# Designing a nanobody against an archaeal RelE/StbE toxin

This site asks a binder to cover hydrophobic side chains while accommodating the charges around them. The target is an archaeal mRNA interferase toxin of the RelE/StbE family, from a type II toxin-antitoxin system. Its helices and a neighboring strand present phenylalanine, isoleucine and valine among acidic and basic residues, which are costly to bury without a partner.

All structures here are modelled, and every effect on binding comes from a calculation rather than an experiment.

Target sequence: MMNWEISVTEEFSKQFKKHRKDGEFVKALDRKIERLKENPHSVGDRLSGNLHGYKSTRITGKLRLIFKIVLDKNEVQLTAIDHRKFDYDRFNFT

Starting nanobody: EVQLVESGGGLVQAGGSLRLSCVASGIINAFLLAAWYRQPPGNERDWVATIAEDESGVADSVKGRFTVSRDNAKNTLYLQMNSLEPEDTATYYCWDLSSSIWGQGTLVTVSS

Structure prediction before any mutation:
Amino acid sequence: MMNWEISVTEEFSKQFKKHRKDGEFVKALDRKIERLKENPHSVGDRLSGNLHGYKSTRITGKLRLIFKIVLDKNEVQLTAIDHRKFDYDRFNFT
Amino acid sequence: EVQLVESGGGLVQAGGSLRLSCVASGIINAFLLAAWYRQPPGNERDWVATIAEDESGVADSVKGRFTVSRDNAKNTLYLQMNSLEPEDTATYYCWDLSSSIWGQGTLVTVSS
């Protein structure tokens, strides 16, 4: 079994800082990252349309983790956190 | 194996200083987004400091007294703690977000 590498974007880091004092959020995010390292394909749901290739999964409440599986690097990129129903037009994924 | 190991804790008098270290083993490019948390006896784990690629920050309760830093060459995260107070007594944990690994903790006891 091979673990996937995790990378983060600048946007993810900014959003994480908003929740770093929330112990429940930190525990939930930590568990989600552990699952992503083991098998990111089994986590969350694929996003459609212009954001094909991204997935989202719930962390706590209405907060969702947006991530991308980068197959050729065996890597999962943590792209963003959003506290409402995902709206792809708001995020600049490049 | 893959792990984080904290060290540098101990018993110190109020007003003293300690430097905690967290060494990553088996993790390449550790501490891209990392943090220190502490758990006072009988209490929940509290955020102390966060370091990211381009900035760092500490909790208001330790501002001006604690500094977080890292040394990429040594794969080590640091917490410099100055002007320690009895209220800083806790087990201190390091966390590397990208690896989803916590250290086992190092106990800091500050006596008056």
């Amino acid at each position: 079994m091979m673990n996937w590498e995790i990378s983060v974007t600048e946007e993810f880091s900014k959003q994480f800082k908003k929740h770093r004092k929330d112990g429940e959020f930190v525990k939930a995010l930590d568990r989600k990252i552990e699952r992503l390292k083991e098998n990111p394909h089994s986590v969350g749901d694929r996003l459609s349309g212009n954001l094909h290739g991204y997935k989202s999964t719930r962390i706590t409440g209405k907060l969702r983790l947006i991530f991308k599986i980068v197959l050729d690097k065996n890597e999962v990129q943590l792209t963003a956190i959003d506290h409402r129903k995902f709206d792809y037009d708001r995020f600049n994924f490049t | 194996e893959v792990q984080l190991v904290e060290s540098g804790g101990g018993l110190v008098q109020a007003g003293g200083s300690l430097r905690l270290s967290c060494v990553a083993s088996g993790i390449i490019n550790a501490f891209l987004l990392a943090a220190w948390y502490r758990q006072p006896p009988g209490n929940e784990r509290d955020w102390v400091a966060t370091i990211a690629e381009d900035e760092s920050g500490v909790a208001d309760s330790v501002k001006g007294r604690f500094t977080v830093s890292r040394d990429n060459a040594k794969n080590t995260l640091y917490l410099q703690m100055n002007s320690l107070e009895p209220e800083d007594t806790a087990t201190y944990y390091c966390w590397d977000l990208s690896s989803s690994i916590w250290g086992q903790g190092t106990l800091v006891t500050v006596s008056s």

Numbering is sequential along each chain, with no antibody scheme applied. Residues belong to the binder unless identified as the target's.

In the starting model, L33, W95 and L97 gather around target F16, while W95, S100 and W102 hydrogen-bond to target D30. Framework residues Y37 and W47 meet the target loop carrying R20. Each trial makes one or more swaps in the best design so far and is judged against it.

## 1. L33F

L33, in CDR1, rests against the target's helical residues F12 and F16. With phenylalanine here, predicted affinity increases, and the swap is kept.

The ring contacts target S13 and F16, and the pose shifts. Y37 trades its hydrogen bond to the backbone of target R20 for one to target D30, D46 forms a salt bridge with target K27, and D54 moves away from the like charge of target E10. The benefit may owe more to this rearrangement than to the ring itself.

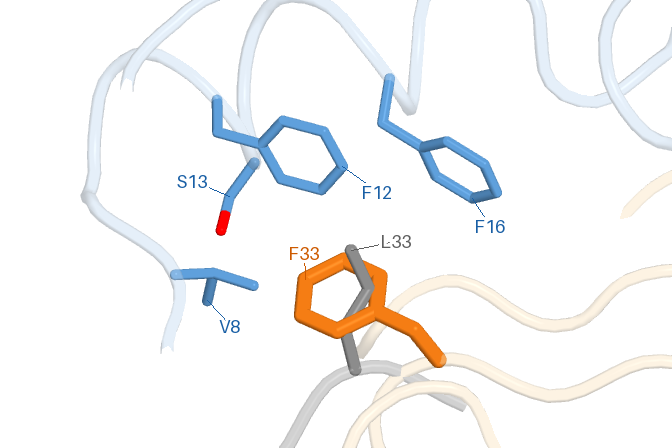
L33F, with the old side chain in gray, the new one in orange, and target V8, F12, S13 and F16 in blue. In every panel, a dashed line is a polar contact in that particular model; the discussion ignores those that don't recur across predictions.

## 2. S98N + S100E

In CDR3, S98 grazes target I6 and S100 lies against target K37. The pair of swaps is predicted to be severely damaging and is dropped.

The variant has no reliable pose. A glutamate near target D30 and E34 could be repelled, but the two swaps' effects cannot be separated.

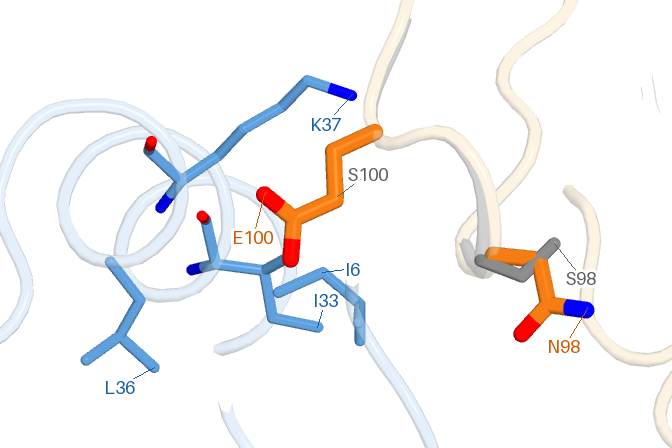
S98N + S100E laid onto the earlier design's pose, near target I6, I33, L36 and K37.

## 3. G57S + I101Y

G57 in CDR2 has only marginal contact with target R20 and K21, as does I101 in CDR3 with target K37. Computed binding goes down, so neither swap is retained.

S57 hydrogen-bonds to target R20, and Y101 only brushes target D30. Elsewhere, E55 gains a salt bridge to target K17, while Y37 and D46 lose their contacts with target K27. These mixed changes do not single out a cause.

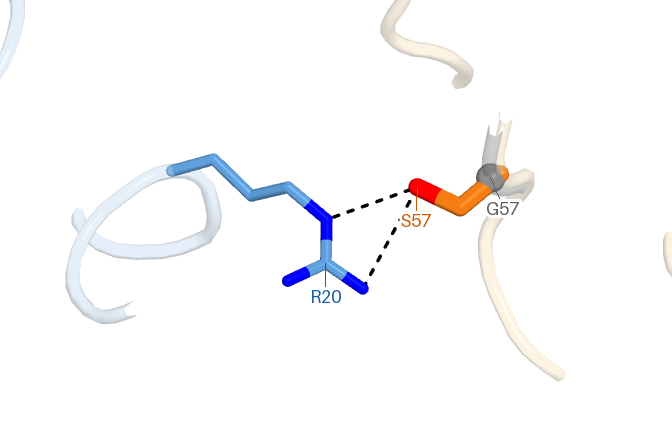
G57S beside target R20, with the old binder laid onto the new pose.

## 4. T50D

T50, in CDR2, sits against target F16. The aspartate variant outperforms the best design so far in silico and takes its place.

D50 lies along target R20 and forms a salt bridge with it. The pose shifts again, returning Y37 and W47 to that arginine and breaking the bridge from D46 to target K27. Giving the target's basic loop a complementary charge probably explains the gain.

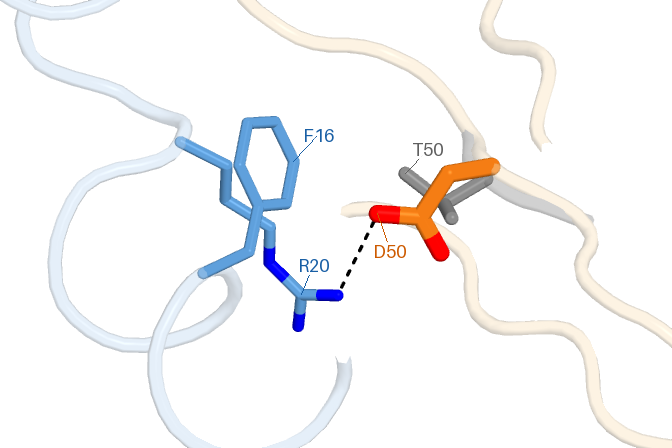
T50D with target F16 and R20, the old binder laid onto the new pose.

## 5. S98T

S98 now rests on I6, in a target strand. Threonine is predicted to improve binding and is carried forward.

T98 touches the same residue, so the contacts offer no clear explanation. Its β-branched side chain may favor a backbone shape suited to lying beside the strand.

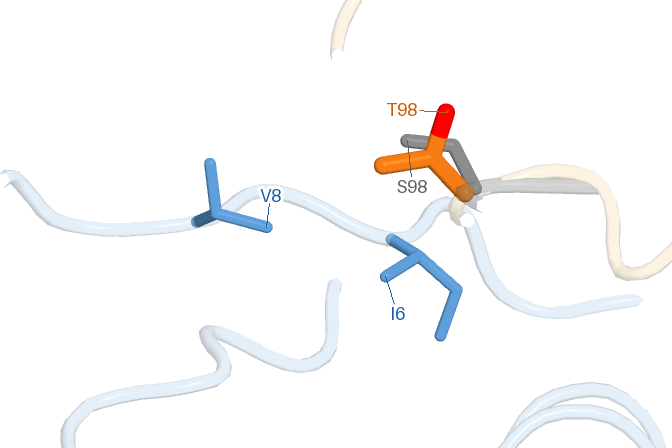
S98T next to target I6 and V8.

## 6. E55R

E55, in CDR2, forms a salt bridge with target K17. Reversing its charge leaves predicted affinity about the same, and E55 stays.

R55 pairs with target E10 instead. With both charges within reach, this position appears able to exchange partners at little cost.

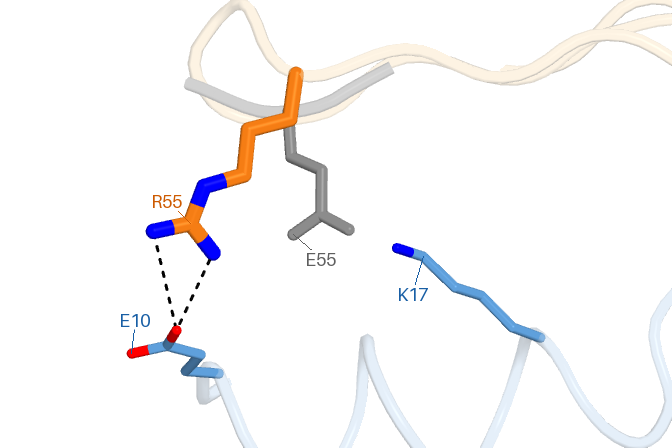
E55R with target E10 and K17.

## 7. F33L

F33 contacts target S13 and F16, and this swap restores the starting leucine. The reversion is predicted to be tolerated, with no clear gain, so F33 remains.

Leucine again meets target F12 and F16, and D54 is back near target E10. Phenylalanine's earlier advantage seems to depend on context: with D50 and T98 present, either hydrophobic residue serves.

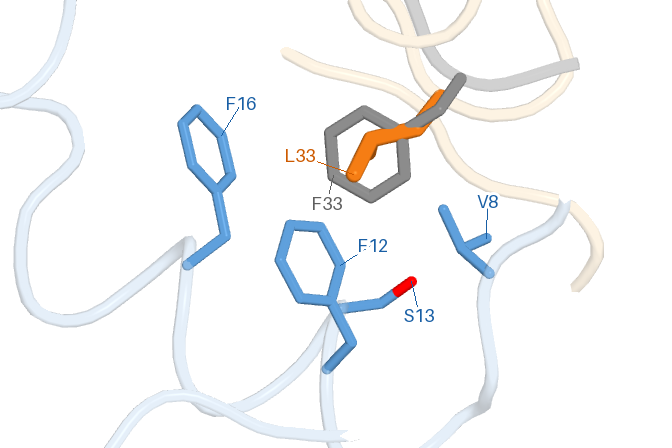
F33L among target V8, F12, S13 and F16.

## 8. L97S

L97, in CDR3, nestles among target F12, F16 and I33. Computed binding goes down sharply with serine, and the leucine is kept.

No dependable pose emerges. A small polar side chain would probably leave this hydrophobic patch poorly covered, removing an anchor for the loop.

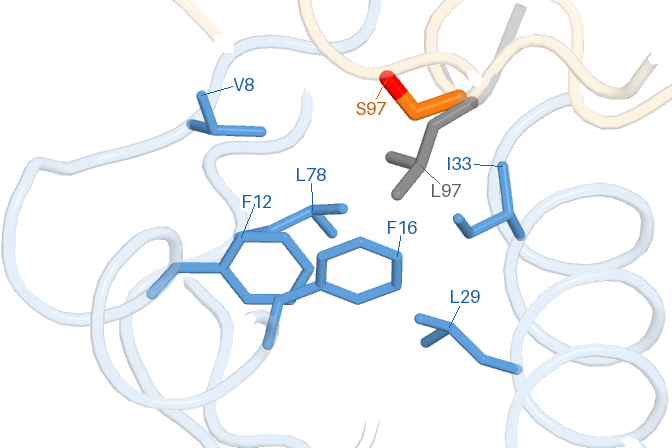
L97S with target V8, F12, F16, L29, I33 and L78.

## 9. S100D

S100 hydrogen-bonds to both the backbone and side chain of target D30, and fits against target I33 and E34. Aspartate is predicted to impair binding greatly and is discarded.

D100 puts a negative charge beside target D30 and E34. The serine's hydrogen bonds vanish, as does the one from W95 to target D30. Repulsion probably compounds the loss of this network.

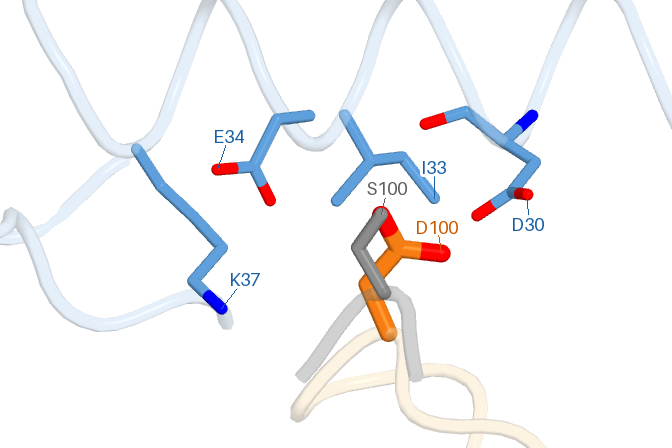
S100D facing target D30, I33, E34 and K37.

## 10. T98L

T98 lies against target I6. With leucine, predicted affinity decreases steeply, and the swap is not kept.

L98 still touches target I6, so the contacts do not account for the drop. Its shape may fit poorly beside the strand; a hydrophobic neighbor does not ensure that a more hydrophobic residue will help.

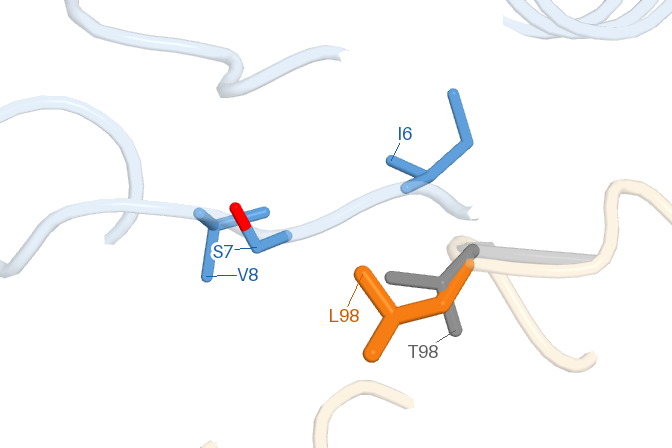
T98L alongside target I6, S7 and V8.

## 11. F33P

F33 covers target S13 and F16. The proline variant underperforms in silico and is set aside.

P33 touches target V8 in place of those helical residues. Reduced coverage of target F16, which leucine and phenylalanine both reach, is a plausible cause. Proline may also strain the local backbone.

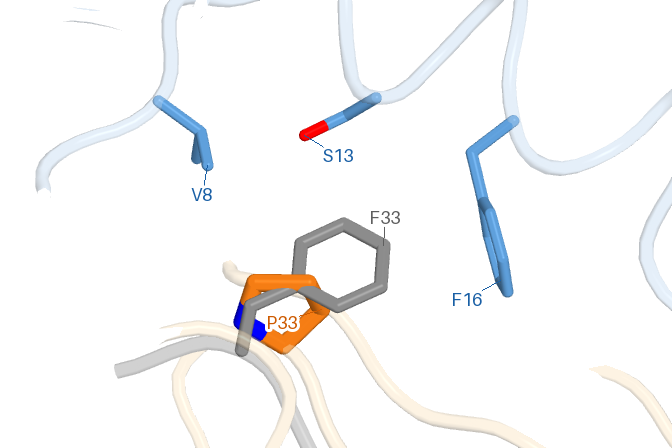
F33P near target V8, S13 and F16.

## 12. T98R + S99R

T98 contacts target I6, while the backbone of its CDR3 neighbor S99 hydrogen-bonds to target K37. The double swap is predicted to be advantageous, and both arginines join the best design so far.

R98 keeps the contact with target I6 and adds a hydrogen bond to its backbone, while R99 preserves the bond to target K37. F33 also reaches target V8. The extra hydrogen bond and packing may explain the gain, though neither arginine can be credited alone.

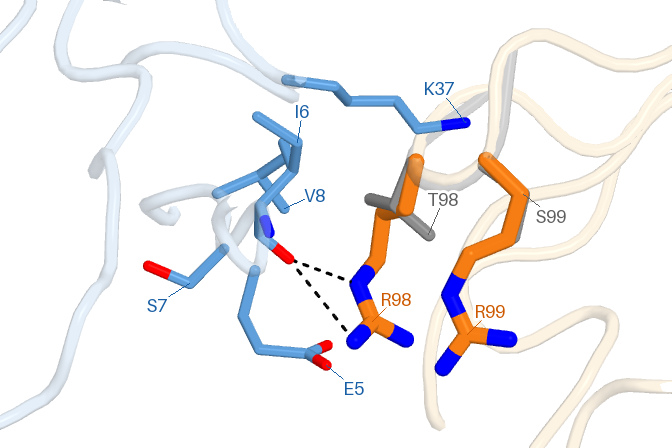
T98R + S99R with target E5, I6, S7, V8 and K37.

## 13. S100T

S100 still hydrogen-bonds to target D30, close against target I33 and E34. The threonine variant underperforms by a wide margin in silico, so serine stays.

The complex cannot be modelled with confidence. Threonine retains the hydroxyl and adds only a methyl group, which suggests that space here is very tight.

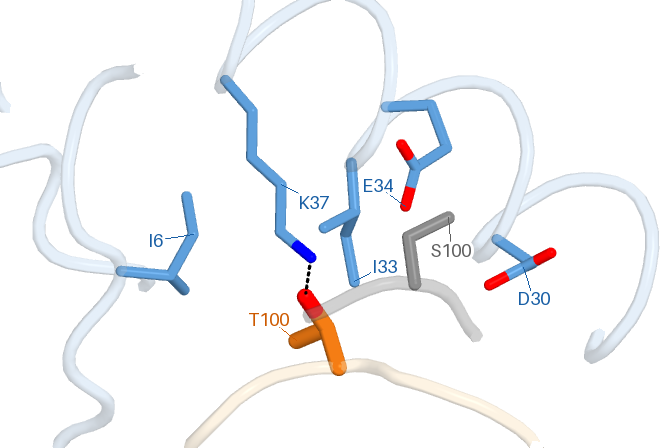
S100T amid target I6, D30, I33, E34 and K37.

## 14. S100N

This swap replaces the S100 hydroxyl, bonded to target D30, with an amide. Predicted affinity decreases greatly, and the variant is dropped.

N100 hydrogen-bonds to target D30 and E34, but W95 loses both its bond and its packing with target D30, and F33 loses target V8. The larger residue seems to make its own bonds at its neighbors' expense.

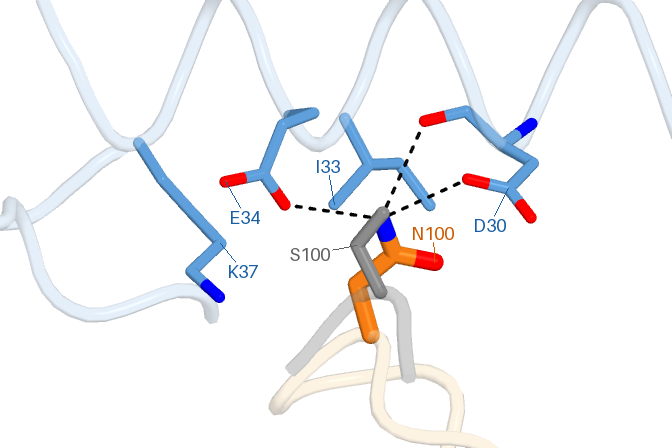
S100N against target D30, I33, E34 and K37.

## 15. S100G

Glycine removes the side chain that S100 presents to target D30, I33 and E34. The swap is predicted to be highly damaging and is not adopted.

G100 makes only faint contact with those residues. Smallness alone appears insufficient: the hydroxyl's bonds probably matter, and glycine may also loosen the loop.

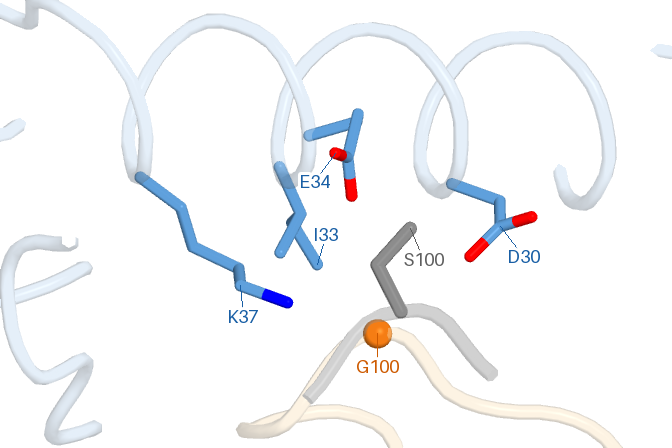
S100G near target D30, I33, E34 and K37.

## 16. E55K

E55 is still paired with target K17. Computed binding is essentially unchanged with lysine, and the glutamate is retained.

K55 scarcely reaches target K17 and forms no replacement salt bridge. The original bridge therefore seems to contribute little, as is common for ion pairs open to water.

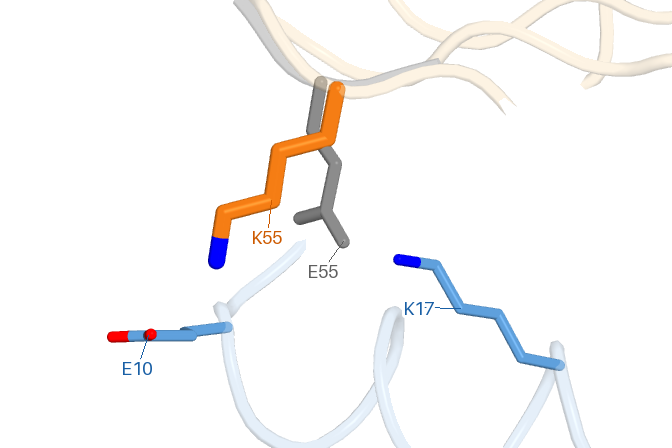
E55K beside target E10 and K17.

## 17. L97I

L97 contacts target F12, F16 and I33. Its isomer gives about the same predicted affinity, so leucine stays.

Of those partners, I97 keeps only target F16. Meanwhile F33 picks up target F12, R98 reaches target V8, and R99 forms a salt bridge with target E5. A similarly sized hydrophobic residue seems acceptable, perhaps because its neighbors compensate.

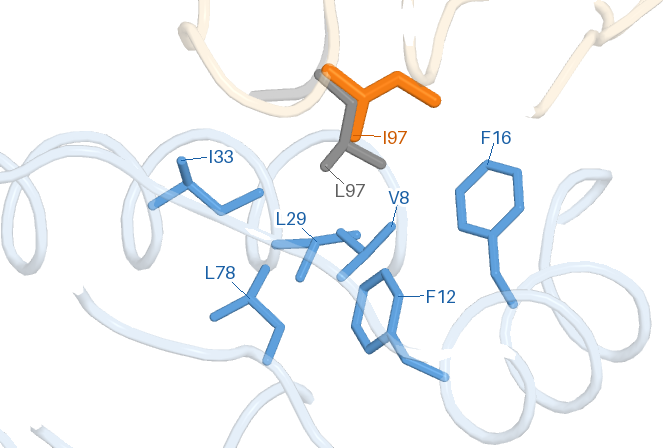
L97I among target V8, F12, F16, L29, I33 and L78.

## 18. F33Y

F33 sits against target V8, S13 and F16, and tyrosine adds a hydroxyl to its ring. This is predicted to impair binding severely, and phenylalanine is kept.

Y33 hydrogen-bonds to target S13 but loses target F16. Accommodating the hydroxyl probably draws the ring off the hydrophobic patch, a cost the new bond does not repay.

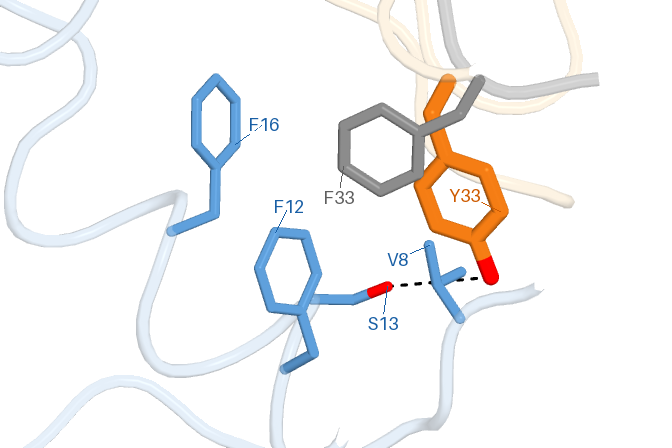
F33Y with target V8, F12, S13 and F16.

## 19. D50W

D50 lies against target R20 in a salt bridge. With tryptophan, computed binding goes down drastically, and the aspartate remains.

The variant yields no trustworthy pose. Loss of the charge pair and crowding by the large indole ring are both plausible causes.

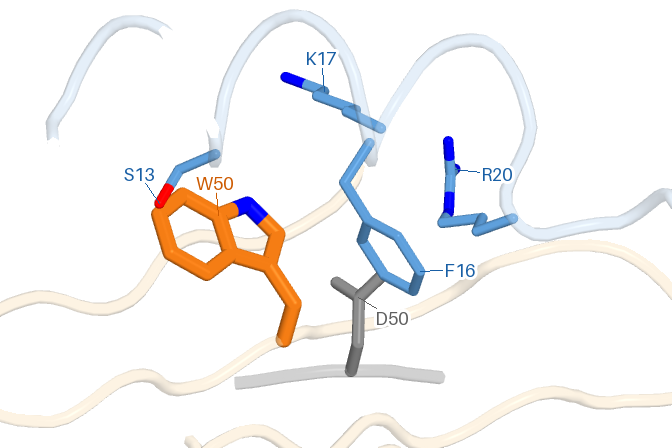
D50W near target S13, F16, K17 and R20.

## The final design

The overall best is the design from trial 12, carrying L33F + T50D + S98R + S99R relative to the start. It far outperforms the starting nanobody in silico, and its interface is predicted with confidence.

Final sequence: EVQLVESGGGLVQAGGSLRLSCVASGIINAFLFAAWYRQPPGNERDWVADIAEDESGVADSVKGRFTVSRDNAKNTLYLQMNSLEPEDTATYYCWDLRRSIWGQGTLVTVSS

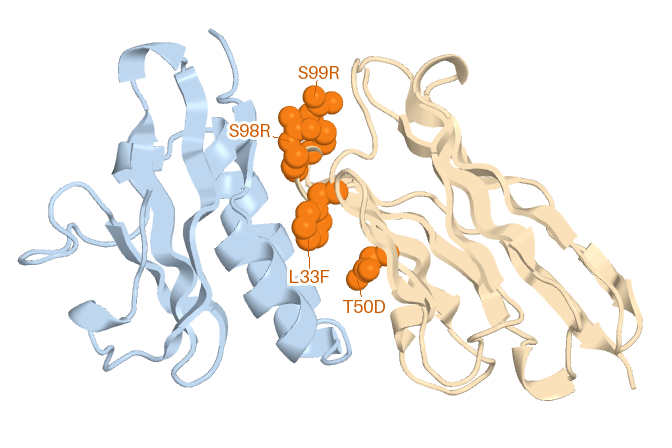
The whole final complex, with the target in pale blue, the binder in pale orange and side chains that differ from the start as orange spheres.

## What this target wants from a binder

The predictions favor hydrophobic cover around target F16, supplied by positions 33, 95 and 97. Phenylalanine or leucine suits position 33, and leucine or isoleucine suits 97. Tyrosine or proline at 33 and serine at 97 are disfavored.

Target D30 takes hydrogen bonds from W95, S100 and W102. Position 100 appears to need both small size and a hydroxyl, since aspartate, threonine, asparagine and glycine each cause a large predicted loss. The two tryptophans, like Y37 and W47 at the target's loop, make modelled contacts but are untested by swaps.

Around this core, the predictions favor aspartate at 50, opposite target R20, and arginines together at 98 and 99, with backbone-mediated bonds to target I6 and K37. Threonine also suits 98, while leucine there and tryptophan at 50 are best avoided. Charge at 55 matters little. In these models, an added hydrogen bond is a poor trade when it disturbs the packing on target F16 or the network around target D30.